Mutating a helical minibinder against a Halorubrum dUTPase

The target is deoxyuridine 5'-triphosphate nucleotidohydrolase from Halorubrum.

Target sequence: MFESGESVAAVLEAAGATLEPEQRQPNGVDLTVGAVFRQTERGRIGRDGKRVGDRSAIDPDDGAYRLDAGTYVVRYGEPVGIPEDHVGFVLPRSTLLRNSCTLDTAVWDAGYEGVGEGRLDVGHPIDVEPGARIAQLVLARADHDGTYDGDYQSEGL

Starting binder: GEEEERERARREAEALYAEILEGTAGMRLSKFLQNAIPLMKKAIEEADFKYFFAVHEVFLDMYPHQ

Structure prediction before any mutation:
Amino acid sequence: MFESGESVAAVLEAAGATLEPEQRQPNGVDLTVGAVFRQTERGRIGRDGKRVGDRSAIDPDDGAYRLDAGTYVVRYGEPVGIPEDHVGFVLPRSTLLRNSCTLDTAVWDAGYEGVGEGRLDVGHPIDVEPGARIAQLVLARADHDGTYDGDYQSEGL
Amino acid sequence: GEEEERERARREAEALYAEILEGTAGMRLSKFLQNAIPLMKKAIEEADFKYFFAVHEVFLDMYPHQ
Repeated sequence: MFESGESVAAVLEAAGATLEPEQRQPNGVDLTVGAVFRQTERGRIGRDGKRVGDRSAIDPDDGAYRLDAGTYVVRYGEPVGIPEDHVGFVLPRSTLLRNSCTLDTAVWDAGYEGVGEGRLDVGHPIDVEPGARIAQLVLARADHDGTYDGDYQSEGL
Repeated sequence: GEEEERERARREAEALYAEILEGTAGMRLSKFLQNAIPLMKKAIEEADFKYFFAVHEVFLDMYPHQ
């Protein structure tokens, strides 16, 4: 069962987020752009280990990230803590899709705490302001085997 | 009616909030729980009892053995 928007807002605010009224939706909360990065180094995914390639932050130009077509990493503006018995999903807002962009975020397991990131794929040049709403977090109640114990725990906090 | 329901919600929220304050007195709380308590207080002050219960449920989910 998916939670109400008020429940998702409570999760985000308890994690330390400050939410604007426009972020609150019937069944979720919109997430904003906190930072945008370009990958600058090779990463590695092995059977026994992994490394995210280095990246550099893109600075806004005249109040916006002016993004050419390409792939970027976005860090959301909000901290999150996924409660017990829940799983989080982040999907792009339709405005990104309608501007030939997409956004992918991994599943957020119960017990995950941090400032999450997603892959932003820009199909056609776009300007995105810092703090603009680009995604929506929804939470589903779900059984789970154990809690998040991954490498990104507490990252960005 | 709706006024009677609202007053019942107020009494329930205030009772639960008081229990939280009493049950956590002198305890070390996680950052998450420290943030949740003022949110519950603000929700009561604003008479947003639906939001109070949402925050309270998150509190229980993050601190399940109270």

The structures here are models, and every effect on binding is a prediction drawn from them, not a measurement.

The first mutant combines A36E in the binder's second helix with E57R in its third. My read is a probable loss in predicted affinity. Neither it nor the starting design settles convincingly on the target, so I cannot trace the loss to the added acid or the reversed charge. The starting design remains the incumbent.

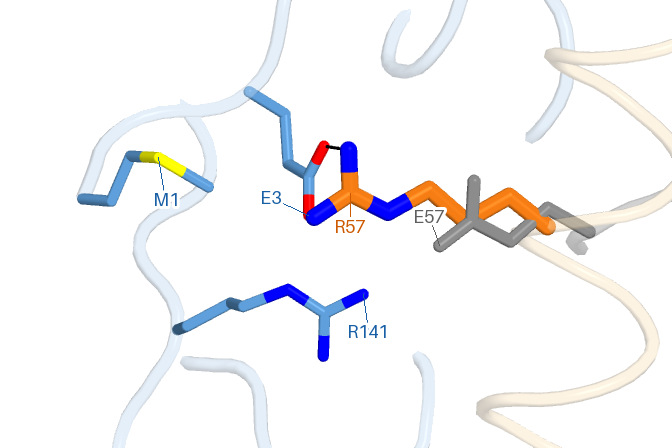
E57R near target M1, E3 and R141, with the old side chain gray, the new one orange and target residues blue. In every panel, a dashed line is a polar contact in that particular model; the text goes by what most predictions agree on, which may be fewer bonds.

Carrying L39K and D61T, the modeled complex appears less stable than the incumbent. A hydrophobic residue in helix 2 becomes charged and helix 3 loses an acid, but with no dependable placement there are no contacts to interpret.

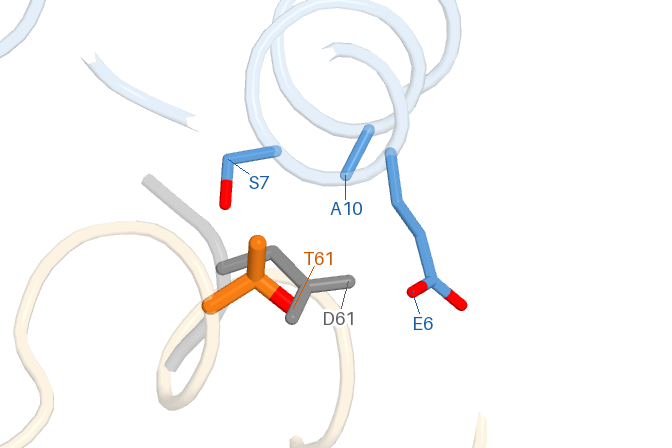
D61T with target E6, S7 and A10, the two binders superposed.

Modeling V55A suggests essentially unchanged binding. Trimming this helix 3 side chain leaves the binder's position just as uncertain, and the valine stays.

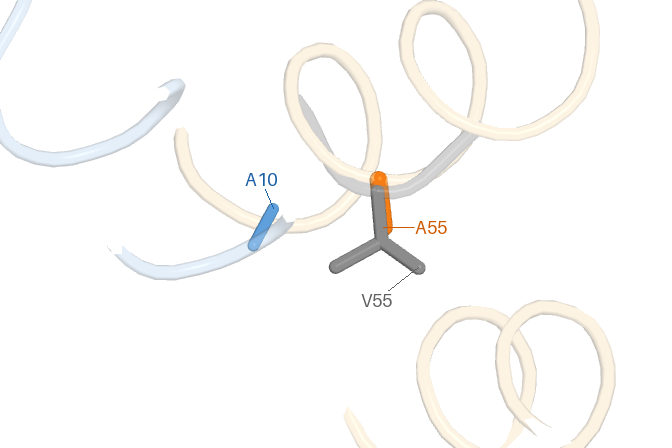
V55A beside target A10.

For Y51F, also in helix 3, my read is a probable drop in predicted affinity. Only a hydroxyl is removed, though neither model is reliable enough to show what it was doing.

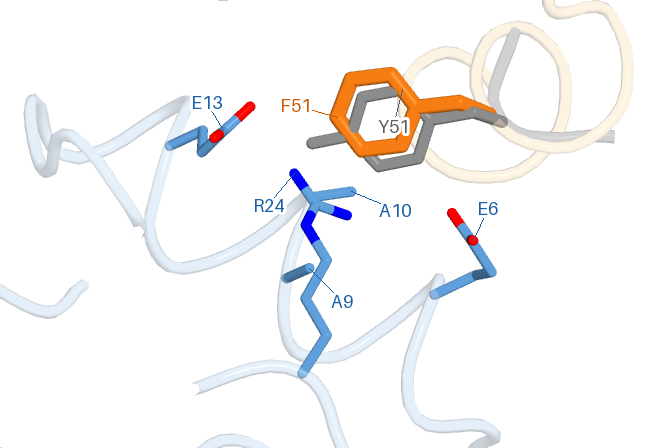
Y51F among target E6, A9, A10, E13 and R24.

With L39V and M62Q, the predicted complex appears more stable, and this mutant becomes the incumbent. There is now a credible interface. Binder V39 rests against target E13, while Q62, in helix 3, lies on target loop residues P83 and E84 and hydrogen bonds to the E84 backbone. An amide can make that bond far more readily than methionine, which is an appealing explanation, but the two mutations arrive together and I cannot divide the credit.

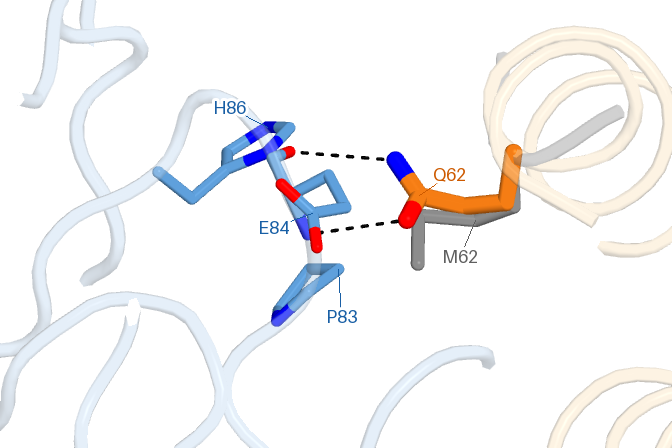
M62Q with target P83, E84 and H86, the two binders superposed.

Modeling V55W with H65N suggests much poorer binding. In the incumbent, V55 touches target A10, and H65, at the end of helix 3, leans on target E84 and hydrogen bonds to D85. The mutant no longer docks convincingly. Tryptophan may be too bulky against the target helix, asparagine may fall short of the loop, or both.

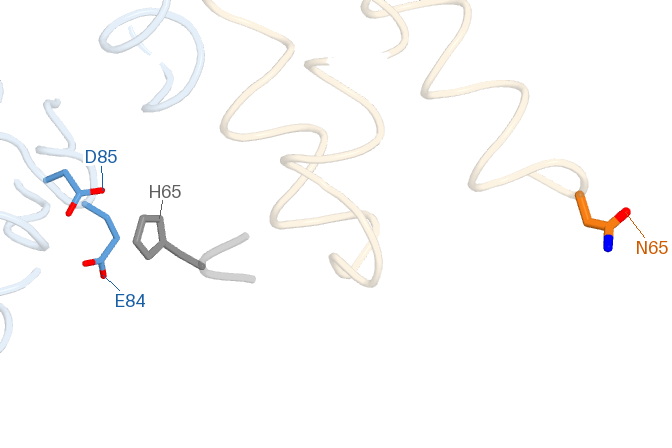
H65N with target E84 and D85, the two binders superposed.

My read on A36Q with Y51F is a large loss in predicted affinity. Binder A36 only grazes target A14, but Y51 is deeply engaged: it packs against target A9, A10, E13 and R24, and hydrogen bonds to E13 and the backbone of A9 and A10. The mutant has no trustworthy placement. I suspect the missing hydroxyl, since Y51F alone also fared worse, although the glutamine may contribute.

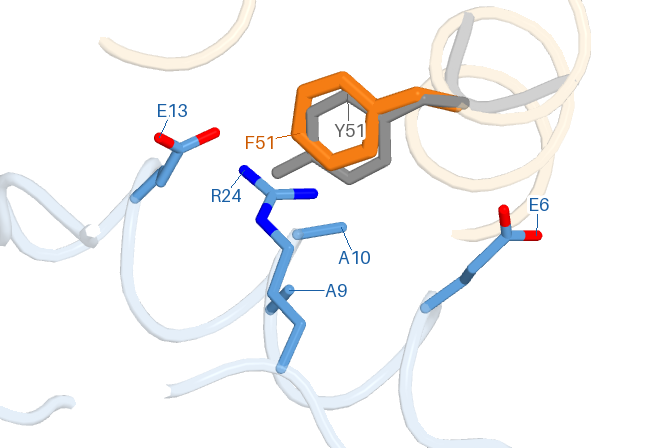
Y51F with target E6, A9, A10, E13 and R24, the two binders superposed.

Carrying Y51H and H65N, the modeled complex appears far less stable. Its binding mode is again undefined. Histidine is aromatic and can hydrogen bond, but probably cannot reach as far as tyrosine. The hold of H65 on target E84 and D85 is altered too, so either site could be responsible.

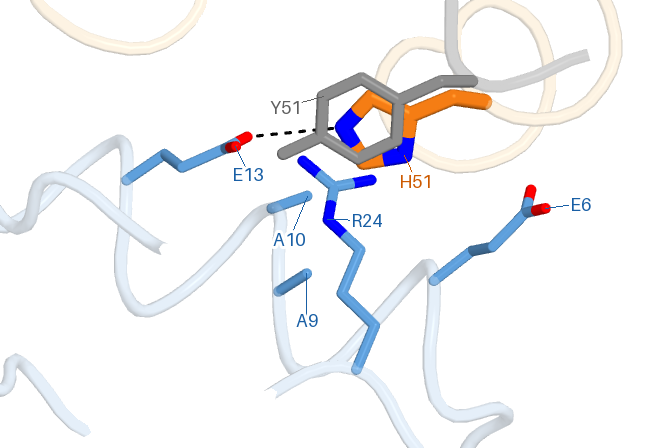
Y51H among target E6, A9, A10, E13 and R24.

Modeling Y51Q with H65Y points to much weaker binding. Glutamine offers polar groups without a ring to lay against the target helix, and tyrosine puts a larger ring beside the acidic loop. The model cannot place this binder with any assurance, and the incumbent keeps both Y51 and H65.

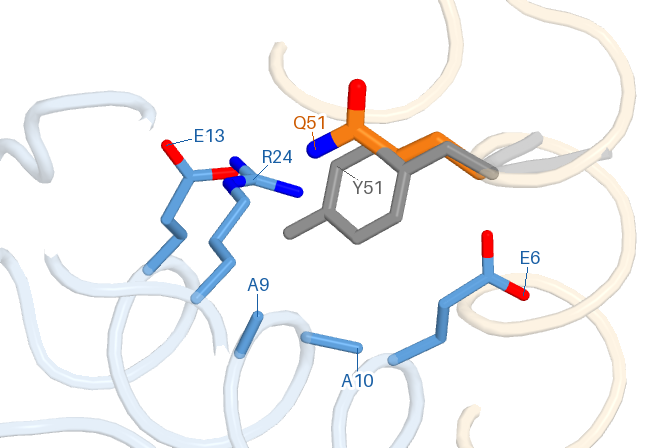
Y51Q with target E6, A9, A10, E13 and R24, the two binders superposed.

V55A, now on the background of V39 and Q62, reads as a probable gain in predicted affinity and joins the incumbent. Alanine only brushes target A10, where valine packed against it. Binder Y51 adds a contact with target E6, while V58 leaves A10 and H65 lets go of E84 and D85. The contacts alone do not explain the gain; perhaps the smaller residue lets the helices seat more comfortably. The same mutation made little difference before there was a defined interface.

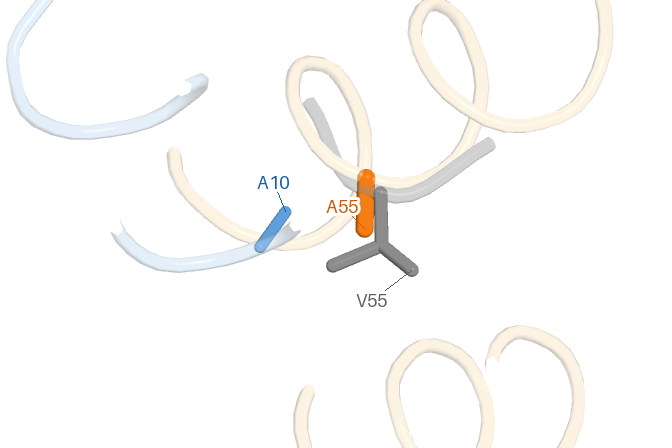
V55A facing target A10.

With K50I and D61Q, both in helix 3, the predicted complex appears far less stable. Position 50 skims target E6 with either side chain. D61 loses its salt bridge to target R141, and the glutamine hydrogen bonds to target E3 and H86 instead. Binder E57 picks up R141, but that does not rescue the mutant. The lost aspartate is my main suspect, though the isoleucine is not tested alone.

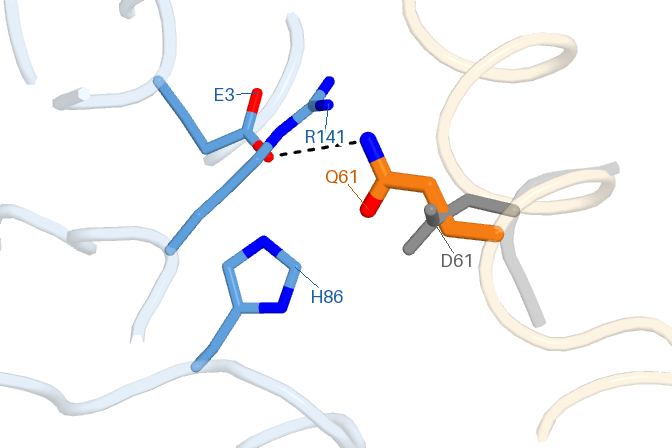
D61Q with target E3, H86 and R141.

Modeling Y51F with D61N suggests much poorer binding. Phenylalanine still packs against target A9, A10, E13 and R24, but loses E6 and all the tyrosine's hydrogen bonds. Asparagine hardly reaches target R141, and the salt bridge is gone. Both mutations roughly preserve shape, so I infer that polar chemistry matters at one site or both.

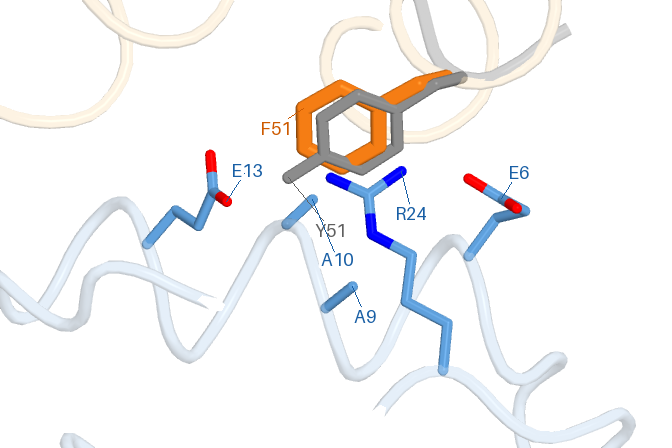
Y51F against target E6, A9, A10, E13 and R24.

My read on Y51H with A55Y is a steep fall in predicted affinity. The tyrosine's network around target A9, A10 and E13 is disturbed just as a large ring replaces the methyl facing A10, and no reliable docking survives. Supplying a tyrosine a turn along the helix does not appear to compensate.

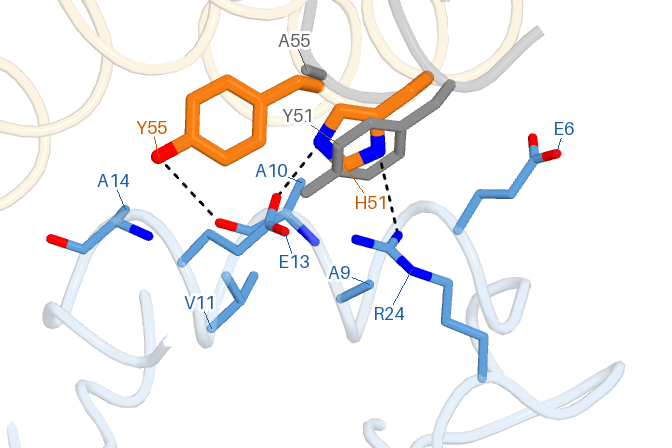
Y51H and A55Y with target E6, A9, A10, V11, E13, A14 and R24.

Carrying A36L and K50V, the modeled complex appears more stable, and both pass into the incumbent. Where alanine only grazed target A14, leucine packs against A10 and A14, small nonpolar residues that suit a hydrophobic partner. V50 remains marginal to target E6. Binder H65 recovers its contacts with E84 and D85, while V58 loses target V11. The leucine looks the likelier source of the gain, but it is not isolated.

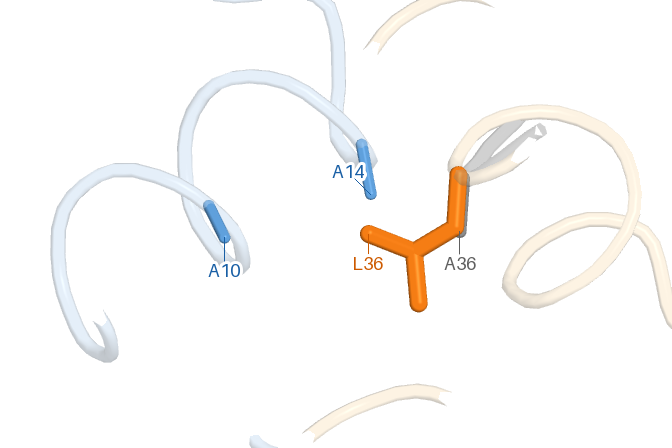
A36L beside target A10 and A14.

Modeling A54I, in helix 3, suggests much weaker binding. Alanine packs on target E6, and isoleucine reaches S7 as well. However, binder L36 comes off target A10, and Y51 loses both its packing and its backbone hydrogen bond at A9. The extra bulk seems to wedge the helices apart, costing more than the new contact is worth.

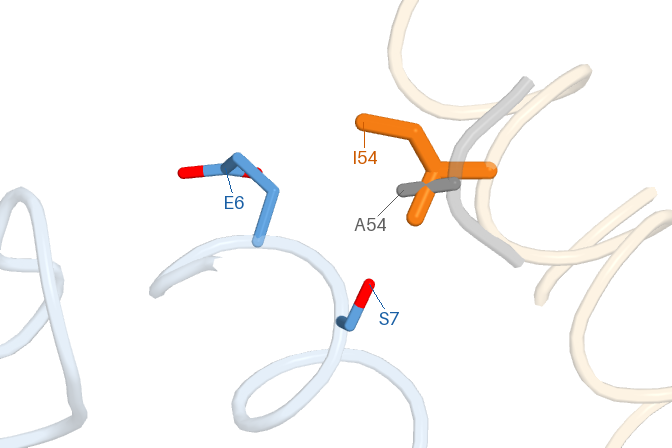
A54I against target E6 and S7.

For the reversion A55V, my read is a probable loss in predicted affinity. Valine regains its packing on target A10, but binder L36 loses its own. The two may compete for that surface, though alanine was preferred even before the leucine arrived, so tight space is the more general inference. A55 stays.

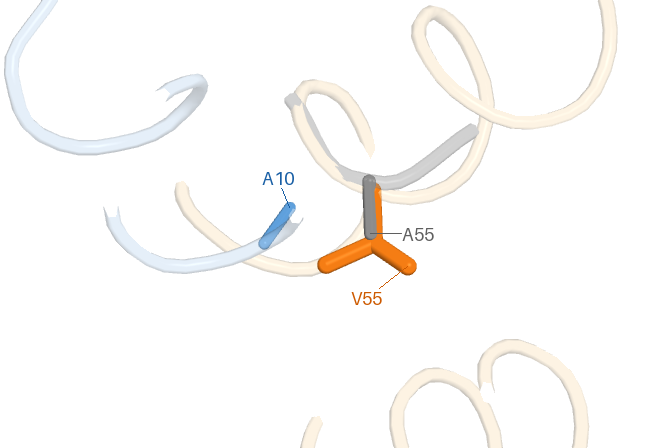
A55V beside target A10.

With N35S, in helix 2, the modeled complex appears less stable. Asparagine both packs on target A14 and hydrogen bonds to its backbone. Serine keeps the packing but not the bond, presumably because it is too short, and N35 is retained.

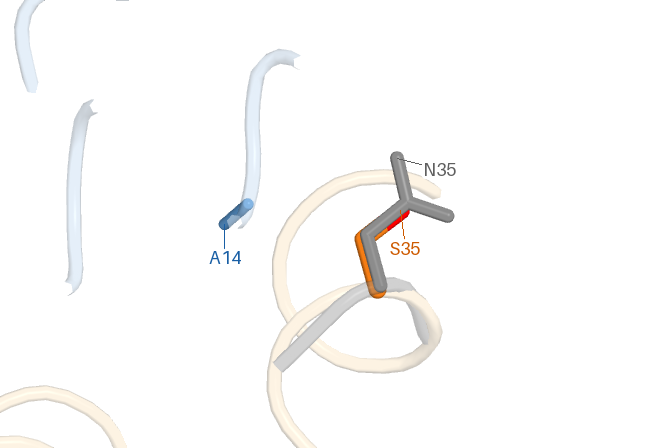
N35S beside target A14.

The best design overall carries A36L, L39V, K50V, V55A and M62Q. It is predicted to bind far better than the starting design, through a well-defined interface.

Final binder: GEEEERERARREAEALYAEILEGTAGMRLSKFLQNLIPVMKKAIEEADFVYFFAAHEVFLDQYPHQ

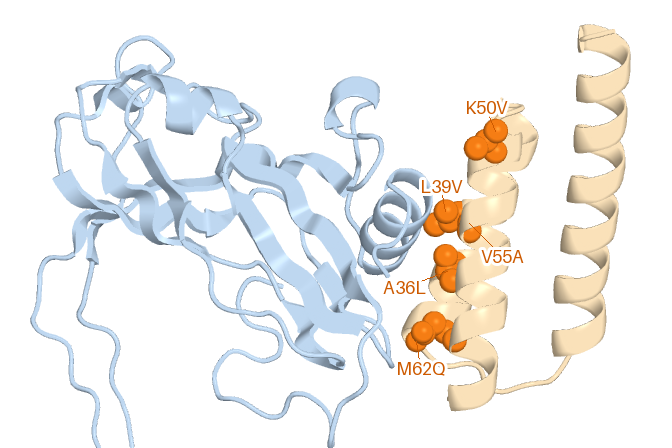
The final complex, with the target pale blue, the binder pale orange and side chains that differ from the start as orange spheres.

The predictions favor a binder that fits closely along the target helix from E6 to A14. At its center is binder Y51, offering a ring for packing and a hydroxyl for hydrogen bonds around target A9, A10 and E13. Every mutant replacing it fares worse, although most carry another mutation. Binder F32, L36, V39 and V58 supply hydrophobic packing along that helix, and position 35 prefers asparagine to serine for reaching the A14 backbone. Positions 54 and 55 do best as alanine.

Beyond the helix, the favored contacts are largely polar. Binder D61 pairs with target R141, and D48 with R24, although D48 also sits near the like charge of E6 and is never varied. Q62 and H65 hold the target's P83 to D85 loop by packing and hydrogen bonds. The evidence at 61, 62 and 65 comes only from double mutants, so it is less firm. On these models, I would avoid stripping the hydroxyl from 51, neutralizing 61, shortening 35, or adding bulk at 54 and 55, where a gained contact can displace more useful ones nearby.